The binder covered a surface of DNA polymerase III subunit epsilon made of short helices, loops and the edge of a strand, where exposed aromatic side chains lay among polar groups and several lysines. All structures and binding effects were computational predictions, with no experimental measurements behind them.

Target sequence: MKTSFTAIDFETATSHHICSVGIVTFENGEIIDEYHALIKPPNNEYNWHNIKVHGITERHTQNMPSFNEIYPEIKKRIHGKTLVAHNESFDRNVLTKTMRDYSIDYSELNIAEKWVCTMKIYKAKGYKPANLNACCQQNNIQLEHHQALSDARACGKLFLIA

Starting design, an 86-residue helical minibinder: MTEEELEEEFEDFFRKVKEYSGIELTDDQKEQYESYLLDMAKDIPDEDLKDNSDYALEVFGEEVIEKLEDAFAELIKAIKEYLRSQ

Here is the predicted structure of the unmutated complex.
């Protein structure tokens, strides 16, 4: 149920290439772990619209680890967990394609093929719109929008009160 | 649907972006955004594509999202039709 779950959010540079991750683990209604990392995407390459949305640029990631270097930190936090994301099909696709690029088998994470989607939960509650910012505003949840850790934390809080 | 027909759909969309937001994209910016929408249409389940409109349109300004939703939906429909014909 909602006693143990892990909220996750990715920011992308271009295509499915991850440039930031936020992971927040909840147990019994309390945050017990928070993890945030900047990630150097392949060739440190960005498209304009992603930069405009989240503010992360080549300068921020030029000296950061690549995905395969940081993957152990990600795996240890999400392995075997109930994953939660706002608009989960986006984040799940990003993770799946990235793992494939590095020849890492998705099955080693021992997690569900589909994750819990807070956007779908809040649409079912009648929210219009049901984007992360709108849901947070209606529920007085603090949000630094498009910052991966803040987004993941807010997503987890939305799941707690759903 | 042909590539040329799809390009006309993108041009119509970018014209509305400029009209509602004032943002005029360069050719390179247009190509990058087109590639992004093609990937989204390929990779995201059809039932979830509507939910991605806010995220896709946010770059043009939160205040224009509602104004662009109908045009965006028509563009996504065109992209899906193009992909099916390939």
């Amino acid at each position: 149920m909602k006693t143990s779950f892990t909220a996750i959010d990715f920011e992308t540079a271009t295509s499915h290439h991850i440039c930031s991750v936020g992971i927040v683990t909840f147990e019994n209604g309390e945050i017990i772990d928070e993890y945030h990392a900047l990630i150097k995407p392949p060739n440190n390459e960005y498209n304009w619209h992603n930069i405009k949305v989240h503010g992360i640029t080549e300068r921020h990631t030029q000296n950061m680890p690549s995905f395969n270097e940081i993957y152990p930190e990600i795996k240890k936090r999400i392995h075997g967990k109930t994953l939660v994301a706002h608009n989960e099909s986006f984040d799940r696709n990003v993770l799946t394609k990235t793992m494939r690029d590095y020849s890492i088998d998705y099955s080693e994470l021992n997690i569900a093929e589909k994750w819990v989607c807070t956007m779908k939960i809040y649409k079912a509650k009648g929210y219009k719109p049901a984007n992360l910012n709108a849901c947070c505003q209606q529920n007085n949840i603090q949000l630094e929008h498009h910052q991966a850790l803040s987004d993941a934390r807010a997503c987890g809080k939305l799941f707690l009160i759903a | 649907m042909t590539e040329e027909e799809l390009e006309e759909e993108f041009e119509d969309f970018f014209r509305k972006v400029k009209e509602y937001s004032g943002i005029e994209l360069t050719d390179d910016q247009k190509e990058q955004y087109e590639s992004y929408l093609l990937d989204m249409a390929k990779d995201i389940p059809d039932e979830d594509l509507k939910d991605n409109s806010d995220y896709a349109l946010e770059v043009f300004g939160e205040e224009v999202i509602e104004k662009l939703e109908d045009a965006f939906a028509e563009l996504i429909k065109a992209i899906k039709e193009y992909l099916r014909s390939q």

In the starting model, the binder's second helix ran past target Trp48 and His49 toward Lys97. Its third helix met target Asn87, Ser89, Lys114, Lys120, Lys123, Asn131 and His146. Each candidate was made by mutating the incumbent, the best binder so far.

The first candidate changed Glu47 to Tyr, Asp48 to Glu and Asp54 to Ala, all in the third helix. Glu47 and Asp48 had formed salt bridges with target Lys114 and Lys120, respectively. Asp48 had also hydrogen-bonded to target Ser89, and Asp54 to target Asn131. The variant was predicted to be far less able to bind, and the starting design stayed. No reliable bound arrangement emerged, so the loss could not be traced to any contact or single mutation.

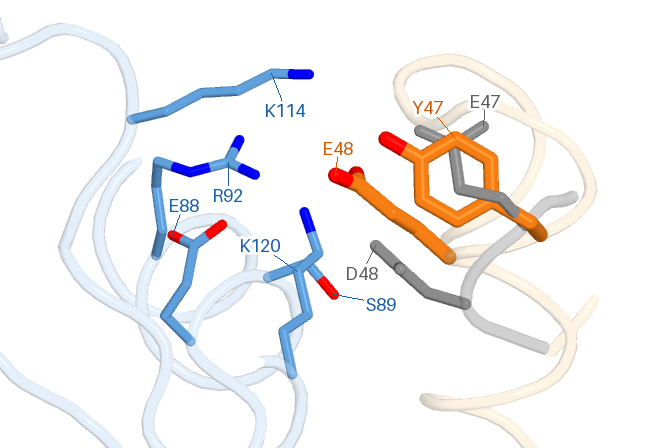
Binder Asp48 to Glu and Glu47 to Tyr near target Glu88, Ser89, Arg92, Lys114 and Lys120, with old side chains gray, new ones orange and target residues blue. Here and below, any dashes link polar atoms that lie close in one sampled model; the text goes by what most predictions agree on, which may be fewer bonds.

Next came Tyr33 to Leu and Glu58 to Asp. Tyr33 had rested against target His49, while Glu58 had both lain against and hydrogen-bonded to target His146. In the model, this candidate performed worse than the incumbent and was dropped. Leu33 still met His49, and Asp58 kept the hydrogen bond but lost the packing. The smaller side chains may have covered the histidines less well, though their effects were not separated.

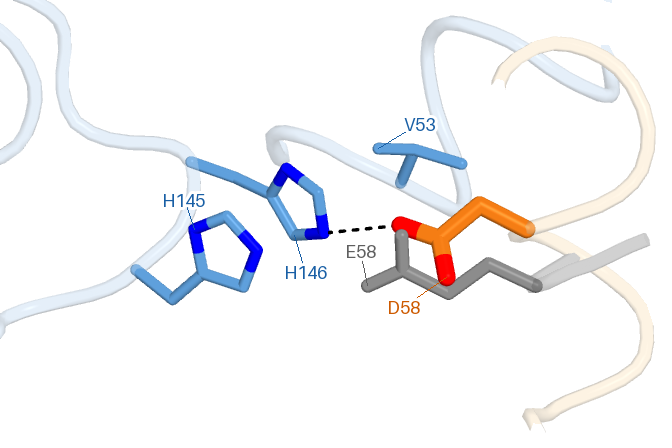
Binder Glu58 to Asp beside target Val53, His145 and His146.

The third candidate combined Gln29 to Met, Asp43 to Gly and Asp54 to Tyr. Gln29 had leaned on target Trp48 and bonded to it through the binder's backbone. Asp43 had paired with target Lys97, and Asp54 had hydrogen-bonded to target Asn131. Predicted binding improved, and all three mutations entered the incumbent. Met29 kept both interactions with Trp48, Gly43 gave up the salt bridge, and Tyr54 lay against Asn131. A flexible, nonpolar methionine plausibly suited the tryptophan ring, but the gain belonged to the set as a whole.

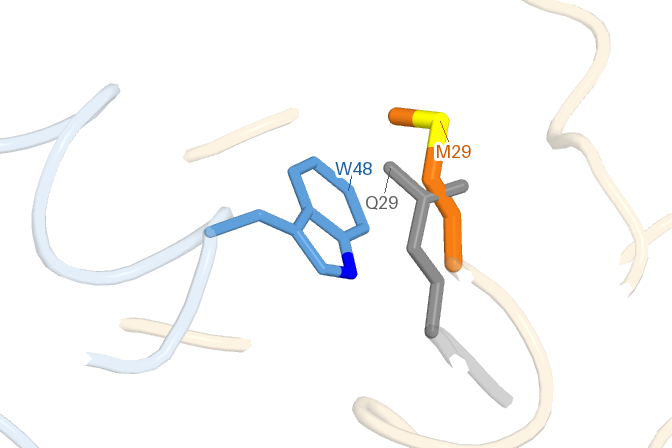
Binder Gln29 to Met beside target Trp48.

Met29 to Ile was then paired with Glu66 to Met. Met29 had been a close partner of target Trp48, whereas Glu66, in the fourth helix, had only grazed target Lys128 and Pro129. The pair was expected to leave the binder much less able to bind, and was discarded. Ile29 still touched Trp48 but lost the backbone hydrogen bond, and binder Leu25 and Gln32 no longer packed on that ring. Met66 stayed peripheral, so suspicion fell on position 29.

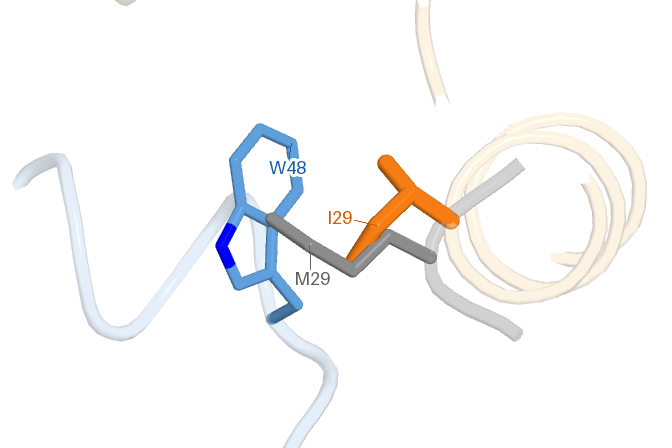
Binder Met29 to Ile, from the double mutant, beside target Trp48.

The fifth candidate carried only Gln32 to Glu. This second-helix glutamine had rested on target Trp48, with its backbone bonded to target Asn47. Its computed performance fell far below the incumbent's. Glu32 still lay on Trp48 and bonded to that residue's backbone, but the Asn47 bond disappeared, as did bonds from binder Tyr55 to target Glu11 and Thr12. The site may have preferred a neutral amide, which can both donate and accept hydrogen bonds, to a charge that is costly to bury.

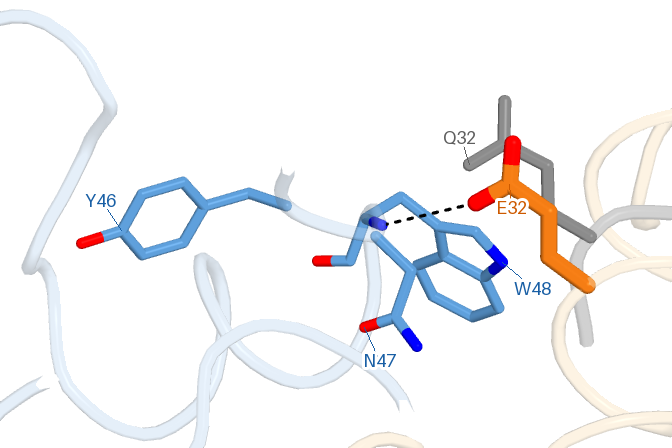
Binder Gln32 to Glu near target Tyr46, Asn47 and Trp48.

Met29 to Ile was then tried alone, again replacing the residue that packed on and bonded to target Trp48. Predicted binding deteriorated sharply, so Met29 stayed. The backbone bond was lost once more, along with the packing of binder Gln32 on Trp48. This mutation was therefore damaging without Met66. Isoleucine branches next to the backbone, unlike glutamine and methionine, and may have hindered a close approach to the ring.

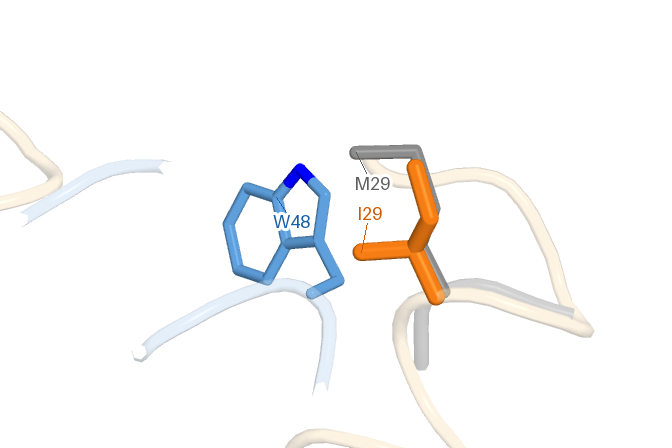
Binder Met29 to Ile, as a single mutation, beside target Trp48.

The seventh candidate changed Tyr36 to Asp, in the second helix, where the tyrosine had lain against target Thr14 and His49. The variant was predicted to be better able to bind and became the incumbent. Asp36 stayed against His49 and added hydrogen bonds to it and to the backbone of target Ser15. A short carboxylate apparently suited this cluster of hydrogen-bond donors better than a bulky ring.

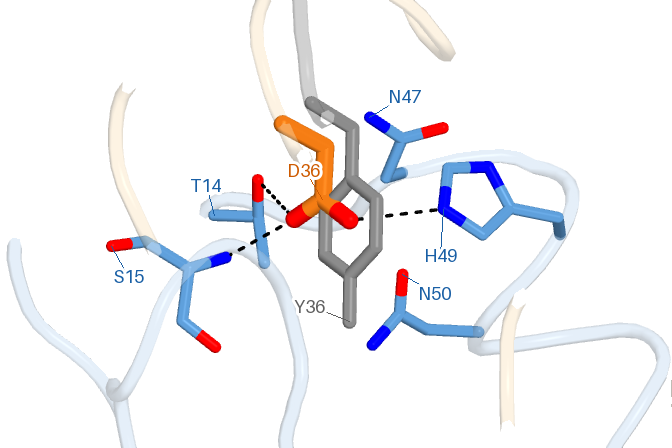
Binder Tyr36 to Asp among target Thr14, Ser15, Asn47, His49 and Asn50.

One turn along the helix, Met40 to Glu replaced a residue that had rested on target Ser15. This candidate performed far worse than the incumbent in the prediction and was set aside. The binder shifted, Glu40 only skimmed target Ser15 and Phe90, and binder Ile44 came away from target Asn93. A charge was probably ill suited to the nonpolar surroundings of Phe90.

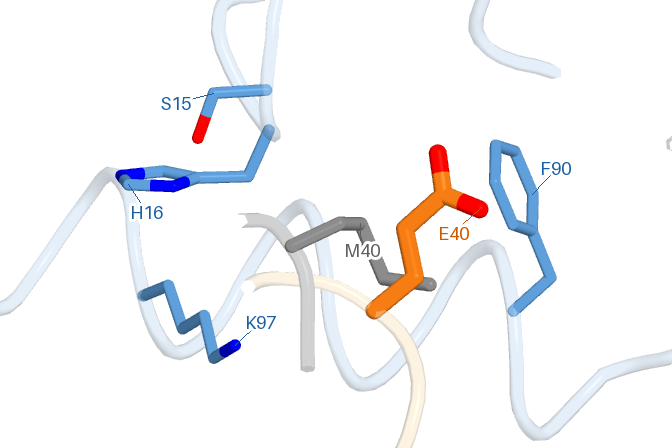
Binder Met40 to Glu near target Ser15, His16, Phe90 and Lys97.

The ninth candidate joined Lys42 to Asp with Asn52 to Tyr. Lys42 had bonded to target Lys97 through its own backbone, and Asn52 had bonded to target Ser89 while touching Phe90. Computed binding improved, and both mutations were kept. Asp42 formed a salt bridge with Lys97, Tyr52 lay against Phe90, and binder Asp36 gained bonds to target Asn47 and Asn50. Charge matching and aromatic packing were both plausible causes, and neither was tested alone.

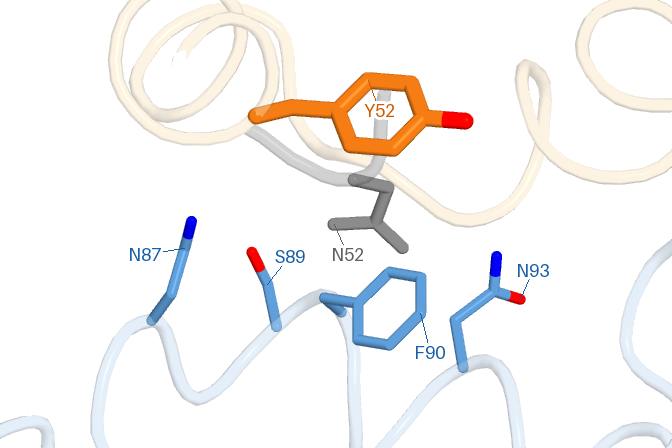
Binder Asn52 to Tyr near target Asn87, Ser89, Phe90 and Asn93.

Tyr52 to Asp and Glu58 to Thr followed, replacing third-helix partners of target Phe90 and His146, respectively. The variant was expected to be less able to bind, and the incumbent stood. Asp52 bonded to target Asn87 and Ser89 but left Phe90, while Thr58 scarcely reached His146. The new polar bonds seemingly did not make up for what the two positions had lost.

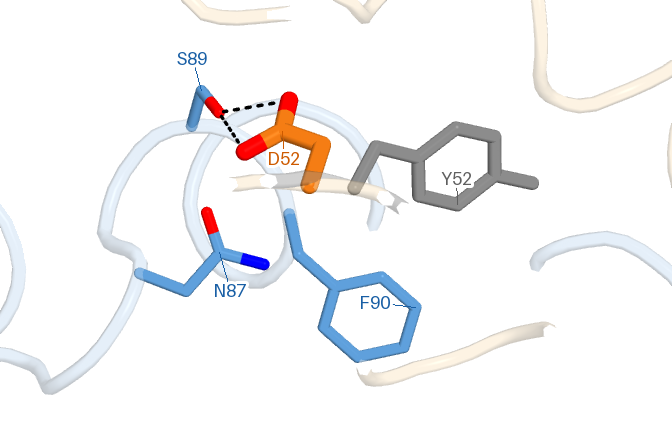
Binder Tyr52 to Asp near target Asn87, Ser89 and Phe90.

The eleventh candidate changed Pro45 to Phe and Tyr52 to Phe. Pro45, in the loop between the second and third helices, had brushed target Ser89, and Tyr52 had packed on target Phe90. Modelled performance was worse than the incumbent's. Phe45 reached target Lys114, but Phe52 made only glancing contact with target Asn87 and Phe90, and binder Asp36 lost its bonds to target Asn47 and Asn50. Either the missing hydroxyl or a loop loosened by losing proline could have been responsible.

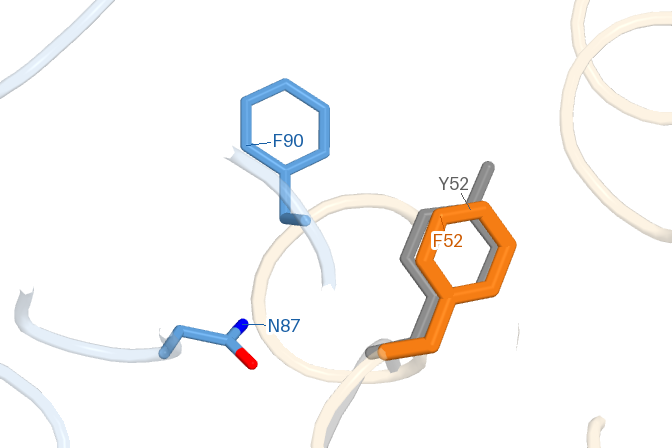
Binder Tyr52 to Phe beside target Asn87 and Phe90.

Met29 to Gln and Asp36 to Tyr then restored two starting residues. Met29 had lain on target Trp48, and Asp36 had bonded to target Ser15, Asn47, His49 and Asn50. Predicted binding deteriorated greatly, and neither reversion was kept. Gln29 preserved the Trp48 interactions, whereas Tyr36 rested on Ser15 and His49 without any of the aspartate's bonds. Together with the seventh candidate, this pointed to position 36 as the likelier cause.

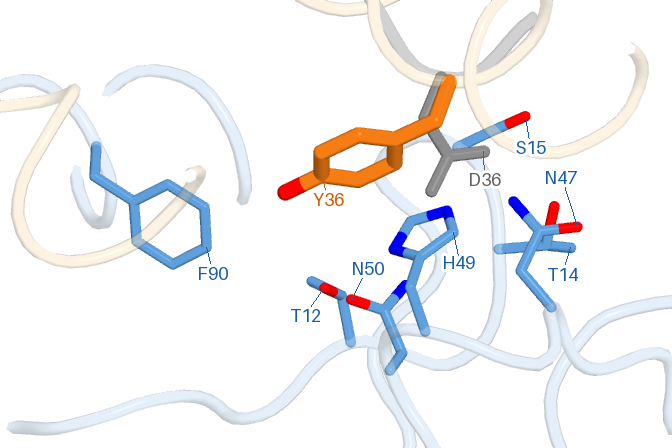
Binder Asp36 to Tyr among target Thr12, Thr14, Ser15, Asn47, His49, Asn50 and Phe90.

The thirteenth candidate carried Gln32 to Ile. In this incumbent, Gln32 had both packed on and hydrogen-bonded to target Asn47 and Trp48. The variant was predicted to be less able to bind, so glutamine remained. Ile32 kept the packing but neither bond. As with glutamate, the Asn47 bond was lost, suggesting that the site needed the neutral amide as well as contact.

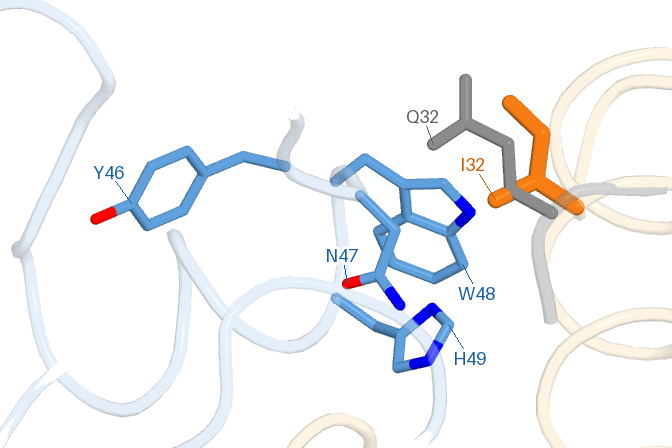
Binder Gln32 to Ile near target Tyr46, Asn47, Trp48 and His49.

Asp36 to Val came with Asp48 to Ile. Asp36 had held the polar network around target His49. Asp48 had bonded to target Ser89 and paired with Lys120, despite the nearby like charge of target Glu88. Computed performance was far worse than the incumbent's. The binder moved, Val36 made only faint contacts, and Ile48 merely rested on Ser89. Nonpolar side chains apparently could not stand in for these acids, though each one's share of the loss was unknown.

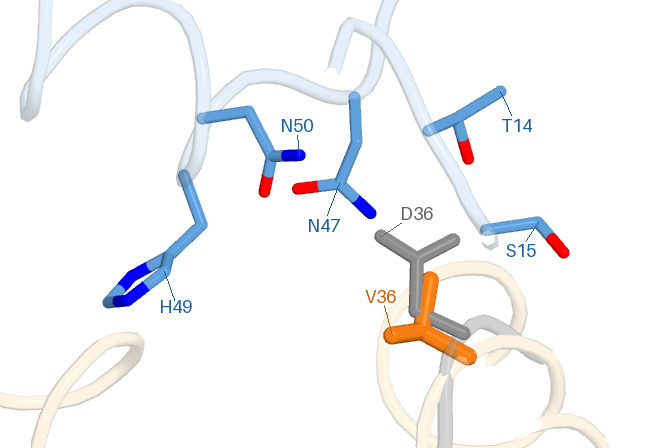
Binder Asp36 to Val among target Thr14, Ser15, Asn47, His49 and Asn50.

The fifteenth candidate combined Gly43 to Tyr, Ile44 to Met and Tyr55 to Trp. Gly43 and Ile44, at the end of the second helix and just beyond it, had lightly touched target Ser89 and Asn93. Tyr55 had bonded to target Thr12 and Asn50 and packed on Phe90. Predicted binding deteriorated steeply, and the incumbent was retained. The binder settled differently, with Tyr43 on target His16 and Lys97, Met44 on Phe90 and Trp55 on Val53. The bonds at position 55 vanished, as did those from binder Asp36 to target Asn47 and Asn50. Added bulk may have pushed the binder off its polar anchors.

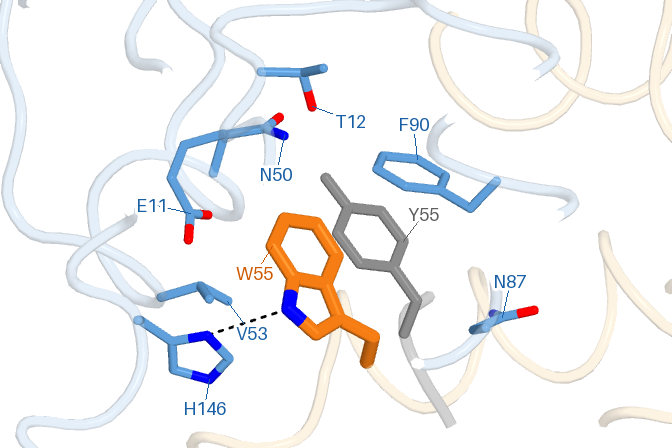
Binder Tyr55 to Trp among target Glu11, Thr12, Asn50, Val53, Asn87, Phe90 and His146.

The best design overall was the ninth candidate, carrying Gln29 to Met, Tyr36 to Asp, Lys42 to Asp, Asp43 to Gly, Asn52 to Tyr and Asp54 to Tyr. It was predicted to bind far better than the start, with a confidently modelled interface.

Final sequence: MTEEELEEEFEDFFRKVKEYSGIELTDDMKEQYESDLLDMADGIPDEDLKDYSYYALEVFGEEVIEKLEDAFAELIKAIKEYLRSQ

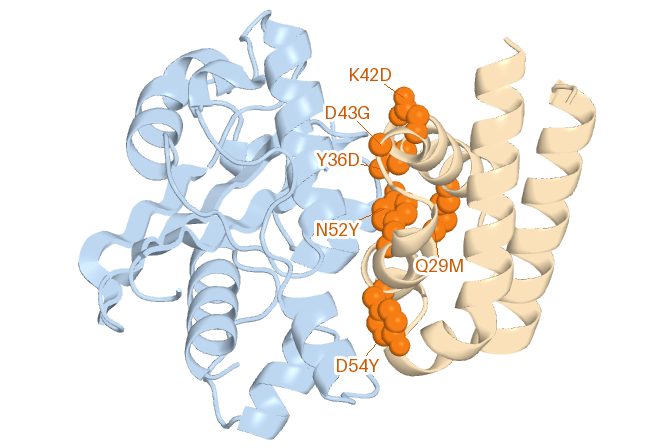
The final complex, with the target pale blue, the binder pale orange and side chains that differ from the start as orange spheres.

The predictions most clearly favored four features of the binder's second helix, each tested by a single mutation. Position 29 suited an unbranched side chain such as methionine against target Trp48, and position 32 a neutral glutamine beside target Asn47 and Trp48. Position 36 suited a short aspartate bonded to target Ser15, Asn47, His49 and Asn50. Position 40 suited a nonpolar methionine, which in the final model lay against target Ser15, His16, Phe90, Asn93 and Val94.

Less direct evidence favored binder tyrosines at 52 and 55 against target Phe90, another at 54 near target Pro129 and Asn131, and a glutamate at 58 long enough to lie against target His146. Binder acids at 42, 47, 48 and 51 complemented target Lys97, Lys114, Lys120 and Lys123, respectively. The predictions argued against isoleucine at 29 or 32, a negative charge at 32 or 40, a bulky or nonpolar residue at 36, and enlarging 43 and 55 together with a change at 44.